# Nanobody design against a Bdellovibrionota thioesterase domain-containing protein

The target is a thioesterase domain-containing protein from Bdellovibrionota.

Target sequence: MSVAQPVNPFLAQMGIKLLKWEEGYAEFEMPIQTWHMNRQGALQGGVVSTLVDAACGYAGFYAPPGQPEVHGVTITLNVNFVSSTNSGVLKAVAKKIGGGRKIFFSEAQVFTETGVLIASGQGSFKYRTK

Starting nanobody, numbered sequentially along the chain: QVQLVETGGGLVQPGGSLRLSCTASGFTVSGRVATWYRQAPGKQRELVAVILSDDDKTNYTDSVRGRFTISRDNTKNMVYLQMNSLKPEDTAVYYCNVFSSGSWGQGTQVTVSS

Backbone model:
Amino acid sequence: MSVAQPVNPFLAQMGIKLLKWEEGYAEFEMPIQTWHMNRQGALQGGVVSTLVDAACGYAGFYAPPGQPEVHGVTITLNVNFVSSTNSGVLKAVAKKIGGGRKIFFSEAQVFTETGVLIASGQGSFKYRTK
Amino acid sequence: QVQLVETGGGLVQPGGSLRLSCTASGFTVSGRVATWYRQAPGKQRELVAVILSDDDKTNYTDSVRGRFTISRDNTKNMVYLQMNSLKPEDTAVYYCNVFSSGSWGQGTQVTVSS
Repeated sequence: MSVAQPVNPFLAQMGIKLLKWEEGYAEFEMPIQTWHMNRQGALQGGVVSTLVDAACGYAGFYAPPGQPEVHGVTITLNVNFVSSTNSGVLKAVAKKIGGGRKIFFSEAQVFTETGVLIASGQGSFKYRTK
Repeated sequence: QVQLVETGGGLVQPGGSLRLSCTASGFTVSGRVATWYRQAPGKQRELVAVILSDDDKTNYTDSVRGRFTISRDNTKNMVYLQMNSLKPEDTAVYYCNVFSSGSWGQGTQVTVSS
């Protein structure tokens, strides 16, 4: 087990797991389950968007081990749905591409385990102060 | 401190070959998803090839499948794109993206013209 999973009930329910987490970088996987599908048997867009949001956000909300958690909220999220799949495991990778003390920007890409591009996206996020 | 530098572009005749290199500094390419994108004049940047993080499985956009090969060399900390049977339609600036914090590189120009 290489990465501790932060507490997030929604991501846990979705089956979204953090694989790698470093300053400015996050990688997630999600095994596809039947309840992830829309009425036509294709991945529901909201499911893919959740994965993009998680990856993008974690890339900028990184807290080194032993440091206080970094929290925040999504301001914008744009997702391009490039293709679809109905089985297997999705891998999302994201990097922080810029920002300042209050807001950061990230981009992400989602692939199948065979390397088919499912989606690409970007978002902006705001750090919260406690 | 994180940098990606693309090299190996040039002018080549149709049917020719080129090997593009992506040198990463400030992080290692091992265990990361790496991609090559290209941008032709007047077009948006498009994915060309990907190599996945855990098992090094690869995939390609349909227009290059069978002609291009993405690979990585962890000992040299580099990602490559071998391009064979080049066509005029492959003319573009090529960019690598190895997922880590940082900006895109400047790219390397590939021009396929008789």

All structures and effects on binding described here are computed by a prediction model rather than measured.

## CDR2 near target Glu27 and Lys91

Round 1 makes the mutation S53L in CDR2, where the serine hydrogen-bonds to target Glu27 and Lys91. Predicted binding is much weaker than for the starting design, which remains the running best. The model cannot place the variant with confidence. Leucine has no hydroxyl, so it probably gives up both bonds and puts a hydrocarbon beside charged groups.

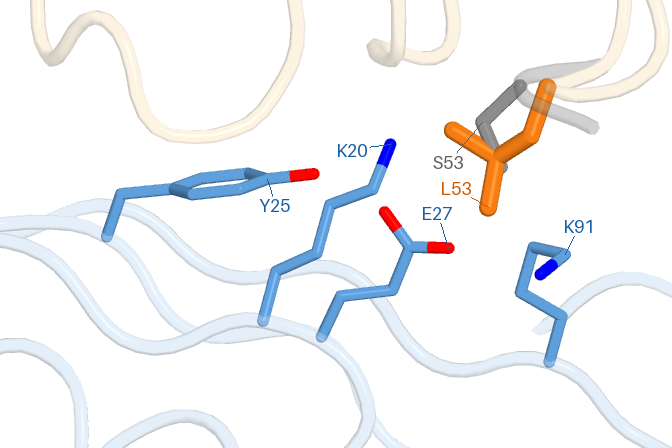
S53L laid onto the earlier pose near target Glu27 and Lys91, with the old side chain gray, the new one orange and target residues blue. Throughout, dashed lines are the polar contacts of just the one model drawn; the text follows the consensus of the predictions, so the two can differ.

## The CDRs and the strands around target Val93

Round 2 pairs F99T with S101Y in CDR3. Binder Phe99 lies against target Tyr25, Val93, Ala94, Lys95 and Gln109, while binder Ser101 meets target Gly24. The pair is predicted to diminish binding greatly and is dropped. No reliable pose emerges. Losing the broad phenyl contact is a plausible cause, although the bulky tyrosine could also contribute.

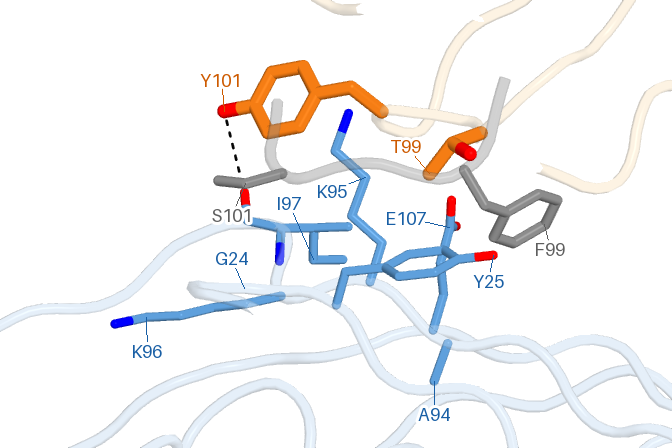
F99T and S101Y with target Gly24, Tyr25, Ala94 and Lys95.

Round 3 combines D55Y, at a CDR2 position with no consistent target contact, and F99I, which replaces the same phenyl ring. This variant is far inferior to the running best by the score, and its placement is uncertain. Hydrophobicity alone may not be enough at binder position 99, but the two mutations cannot be separated.

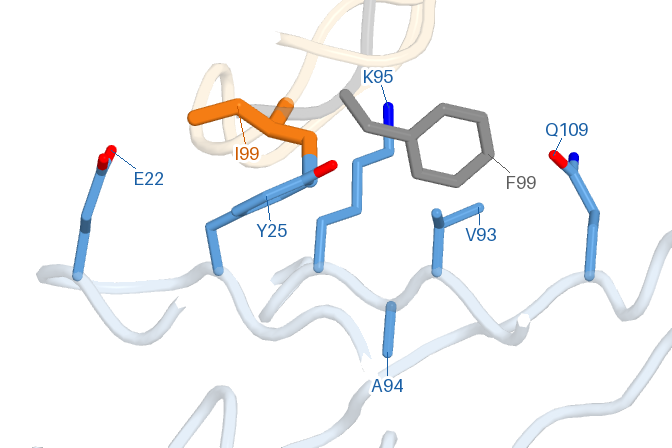
F99I with target Tyr25, Val93, Ala94, Lys95 and Gln109.

Round 4 changes CDR1 with V33Y and T35V. Binder Val33 rests on target Val93, and binder Thr35 only grazes target Gln109 and Phe111. Predicted binding is sharply reduced, and neither mutation is kept. There is no dependable structure to inspect. Tyrosine may be too large for the valine's space, or the threonine hydroxyl may matter.

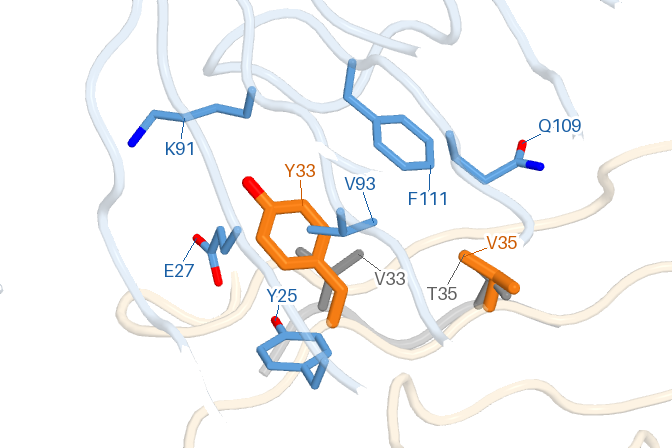
V33Y and T35V with target Val93, Gln109 and Phe111.

Round 5 tries D55E and F99V, lengthening an acid that has no steady partner and replacing the ring that lies on target Tyr25 and Val93. By the model, the variant is much less likely to bind, and it is discarded without a clear pose. Each pair that removes the aromatic ring fares badly, which points to binder Phe99 without isolating it.

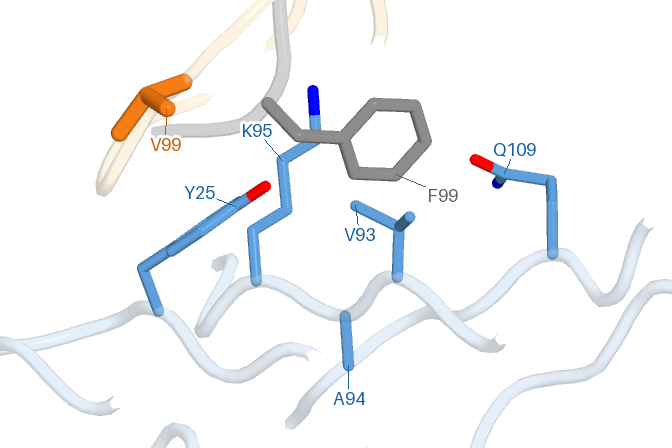
F99V with target Tyr25, Val93, Ala94, Lys95 and Gln109.

## Polar side chains across the CDRs

Round 6 introduces R32N in CDR1, where the arginine forms a salt bridge with target Glu22. Predicted binding is far weaker, so the arginine stays. The model settles on no convincing arrangement. Asparagine, being short and neutral, presumably cannot replace the charge pair.

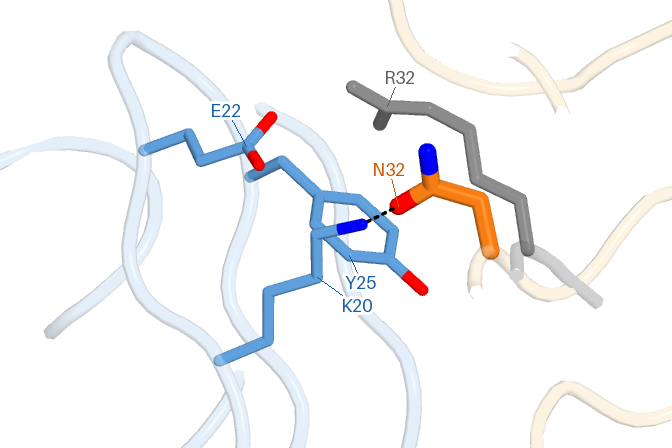
R32N with target Lys20, Glu22 and Tyr25.

In round 7, K57H replaces a CDR2 lysine that just brushes target Glu113 and Thr114. The variant is inferior by the score and is set aside. Its pose is uncertain, and the lysine's faint contacts do little to explain the loss, though attraction to target Glu113 may play a part.

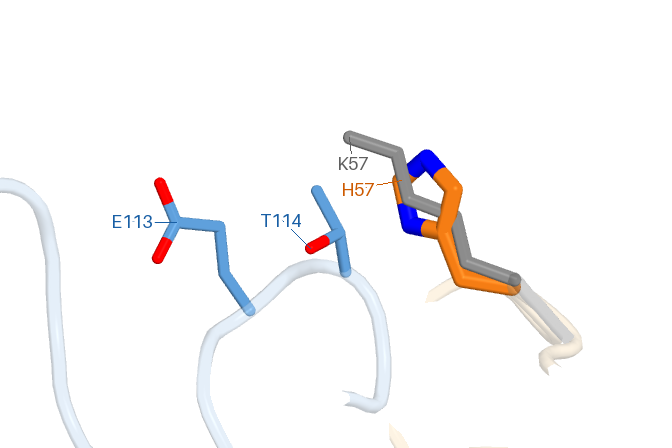
K57H with target Glu113 and Thr114.

Round 8 makes N97R in CDR3, at an asparagine hydrogen-bonded to target Lys95. Predicted binding is greatly reduced, leaving the starting design as the running best. No trustworthy complex is modelled. A long, positive side chain probably crowds this site and may also repel the target lysine.

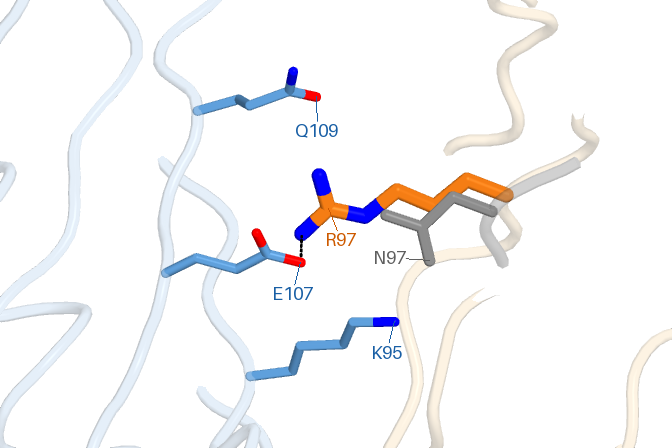
N97R with target Lys95, Glu107 and Gln109.

## CDR2 on the loop after target Phe111

Round 9 brings L52M and T58R together. Binder Leu52 sits against target Phe111, Glu113, Thr114 and Gly115, whereas binder Thr58 hardly reaches target Thr114. Predicted binding is improved, and the double mutant becomes the running best.

The methionine contacts target Lys91, Phe111 and Gly115, while the arginine still only skims target Thr114. Binder Lys57 now leans on that threonine, and binder Ser53 loses its hydrogen bond to target Glu27 in this model. Flexible methionine may follow the surface better, or the added positive charge may suit nearby target Glu113. Neither mutation can be credited alone.

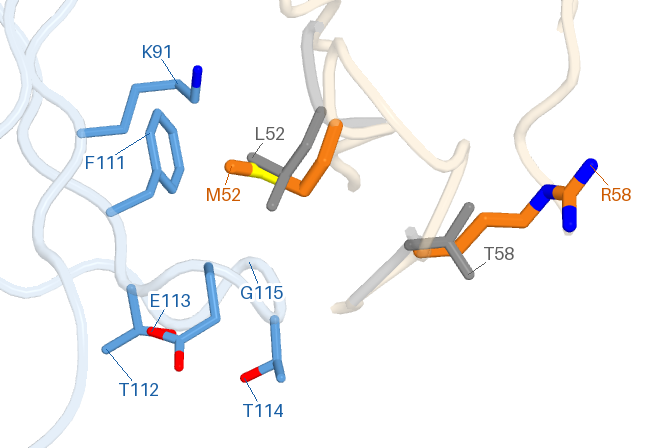
L52M and T58R with target Lys91, Phe111, Glu113, Thr114 and Gly115.

## CDR3 around target Gly24 and Lys95

Round 10 applies S101P to the serine that touches target Gly24. It is predicted to boost binding greatly and is carried forward. Proline keeps that contact, and binder Phe27 gains one with target Tyr25. Target Lys95 loses both its hydrogen bond to binder Asn97 and its packing with binder Phe99. These exchanges do not obviously explain so large a gain. Proline restricts the backbone and may hold CDR3 in a shape that suits the target.

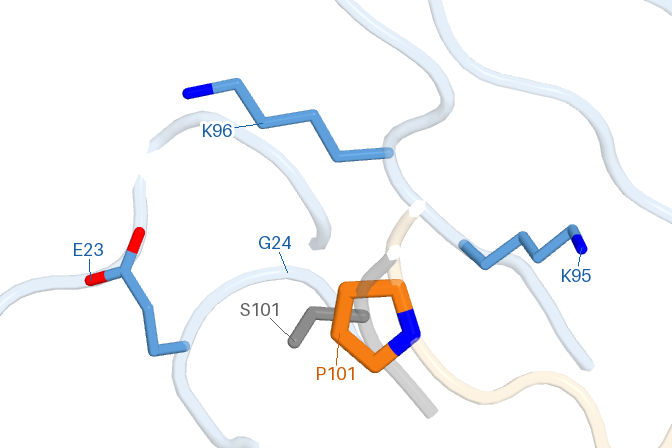
S101P with target Glu23, Gly24, Lys95 and Lys96.

Round 11 tests S100A, at a serine in marginal contact with target Lys95. Predicted binding is weaker than for the running best, so the serine is retained. Alanine makes the same faint contact, leaving the result unexplained at the interface. The hydroxyl might help support the loop itself.

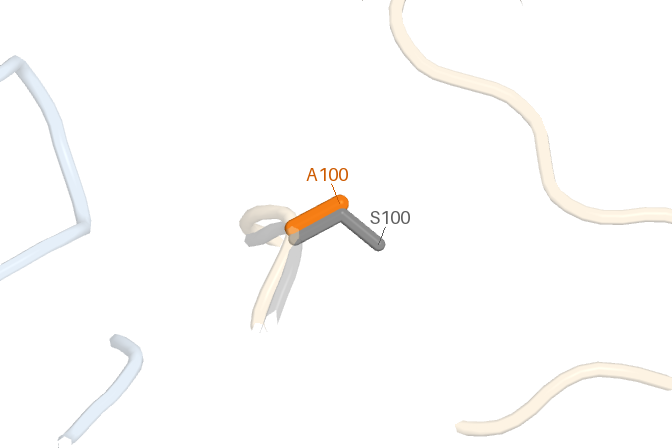
S100A, with no target residue close enough to be drawn.

Round 12 makes N97Q, lengthening an asparagine that now hydrogen-bonds to target Glu107. The variant is far inferior by the score and is not kept. Glutamine lies against target Lys95 and hydrogen-bonds to target Glu107 and Gln109, yet binder Phe27 and Arg32 both lose their packing with target Tyr25. As with arginine at this position, the extra length may be hard to accommodate, here gaining local contacts at the expense of CDR1.

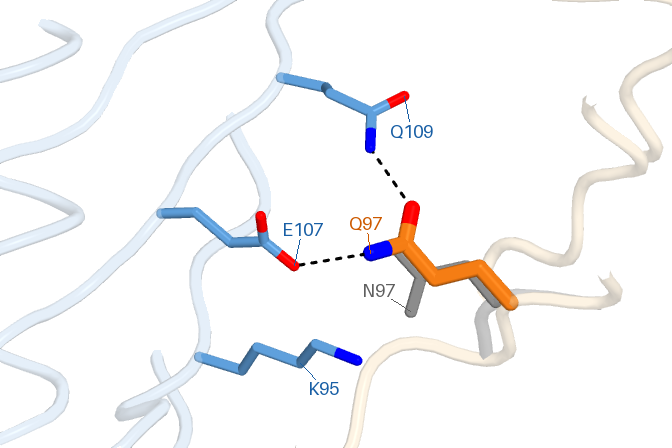
N97Q with target Lys95, Glu107 and Gln109.

In round 13, F99W enlarges the ring that covers target Tyr25, Val93, Ala94 and Gln109. Predicted binding is essentially unchanged, and the running best keeps phenylalanine.

Tryptophan retains those partners, reaches target Lys95, Glu107 and Ala108, and adds a backbone hydrogen bond to target Tyr25. Binder Asn97 and the backbone of binder Ser100 gain hydrogen bonds to target Lys95, and binder Pro101 meets target Glu22. However, binder Phe27 and Arg32 come off target Tyr25, and binder Met52 loses a contact it has with target Glu113 in the running best. The site appears to accept either aromatic ring, with gains and losses roughly cancelling.

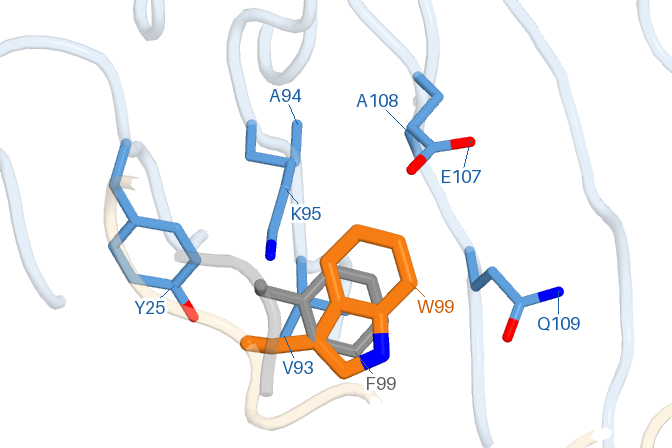
F99W with target Tyr25, Val93, Lys95, Glu107 and Gln109.

Round 14 introduces S103P, where the serine lies at the edge of contact with target Lys95 and Ile97. Predicted binding is stronger, making this variant the running best. Proline touches the same residues just as lightly, so the contacts do not account for the gain. A stiffer base for CDR3 is one possible reason.

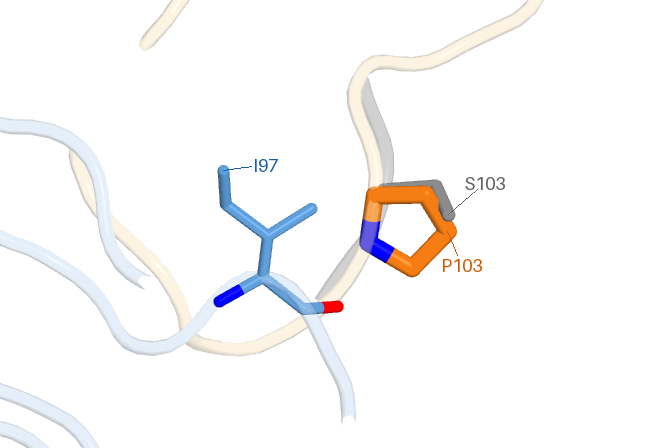
S103P with target Ile97.

Round 15 uses P101V to replace the proline resting on target Gly24. By the model, the variant is much less likely to bind, and the proline stays. Valine still touches the glycine, and binder Asn97 regains its bond to target Lys95. Meanwhile, binder Phe27 leaves target Tyr25 and binder Thr35 leaves target Phe111. Since serine, valine and proline all reach the glycine, proline's advantage probably comes from its constrained backbone.

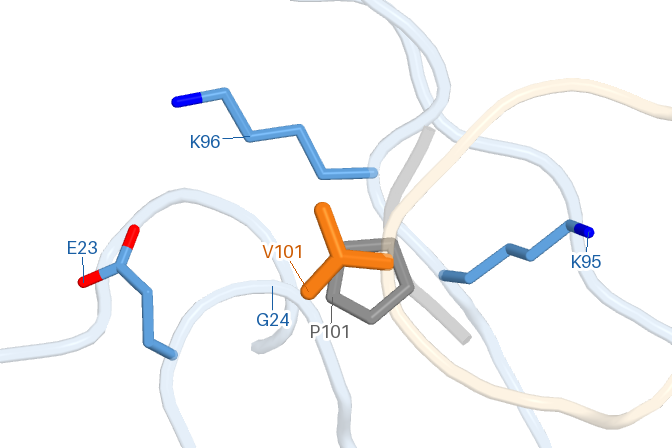
P101V with target Glu23, Gly24, Lys95 and Lys96.

## The whole interface

The best design overall carries L52M, T58R, S101P and S103P. Its predicted binding is much stronger than that of the starting nanobody, and its interface is modelled with confidence.

Final sequence: QVQLVETGGGLVQPGGSLRLSCTASGFTVSGRVATWYRQAPGKQRELVAVIMSDDDKRNYTDSVRGRFTISRDNTKNMVYLQMNSLKPEDTAVYYCNVFSPGPWGQGTQVTVSS

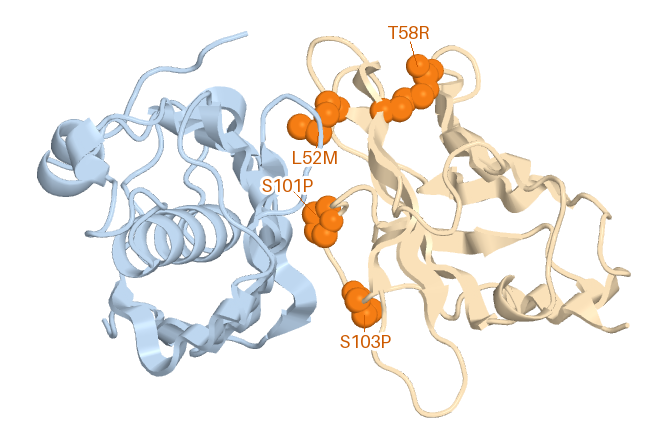
The final complex, with the target pale blue, the binder pale orange and the side chains changed by L52M, T58R, S101P and S103P as orange spheres.

The predictions favor an aromatic ring at binder position 99, spread over target Tyr25, Val93, Ala94 and Gln109. Beside it, the binder's hydrophobic Val33, Val50 and Met52 gather around target Phe111. The framework contributes too: binder Tyr37, Leu47 and Trp104 meet target Gln109, Leu117 and Glu107, respectively, although none is varied here.

Around this core, the model prefers polar groups of matching charge and reach. Binder Arg32 pairs with target Glu22, the small hydroxyl side chain of binder Ser53 bonds to target Glu27 and Lys91 in the final model, and the short amide of binder Asn97 bonds to target Glu107. Binder Asp54 adds a salt bridge to target Lys91. In CDR3, the predictions favor prolines at 101 and 103, probably for loop shape, and serine over alanine at 100.

The predictions argue against leucine at binder position 53, asparagine at 32, histidine at 57, valine at 101 and longer side chains at 97. On the less direct evidence of paired mutations, they also disfavor smaller, nonaromatic residues at 99 and the combination of V33Y with T35V. Extra CDR3 contacts bring no predicted benefit in the variants where CDR1 loses its packing against target Tyr25.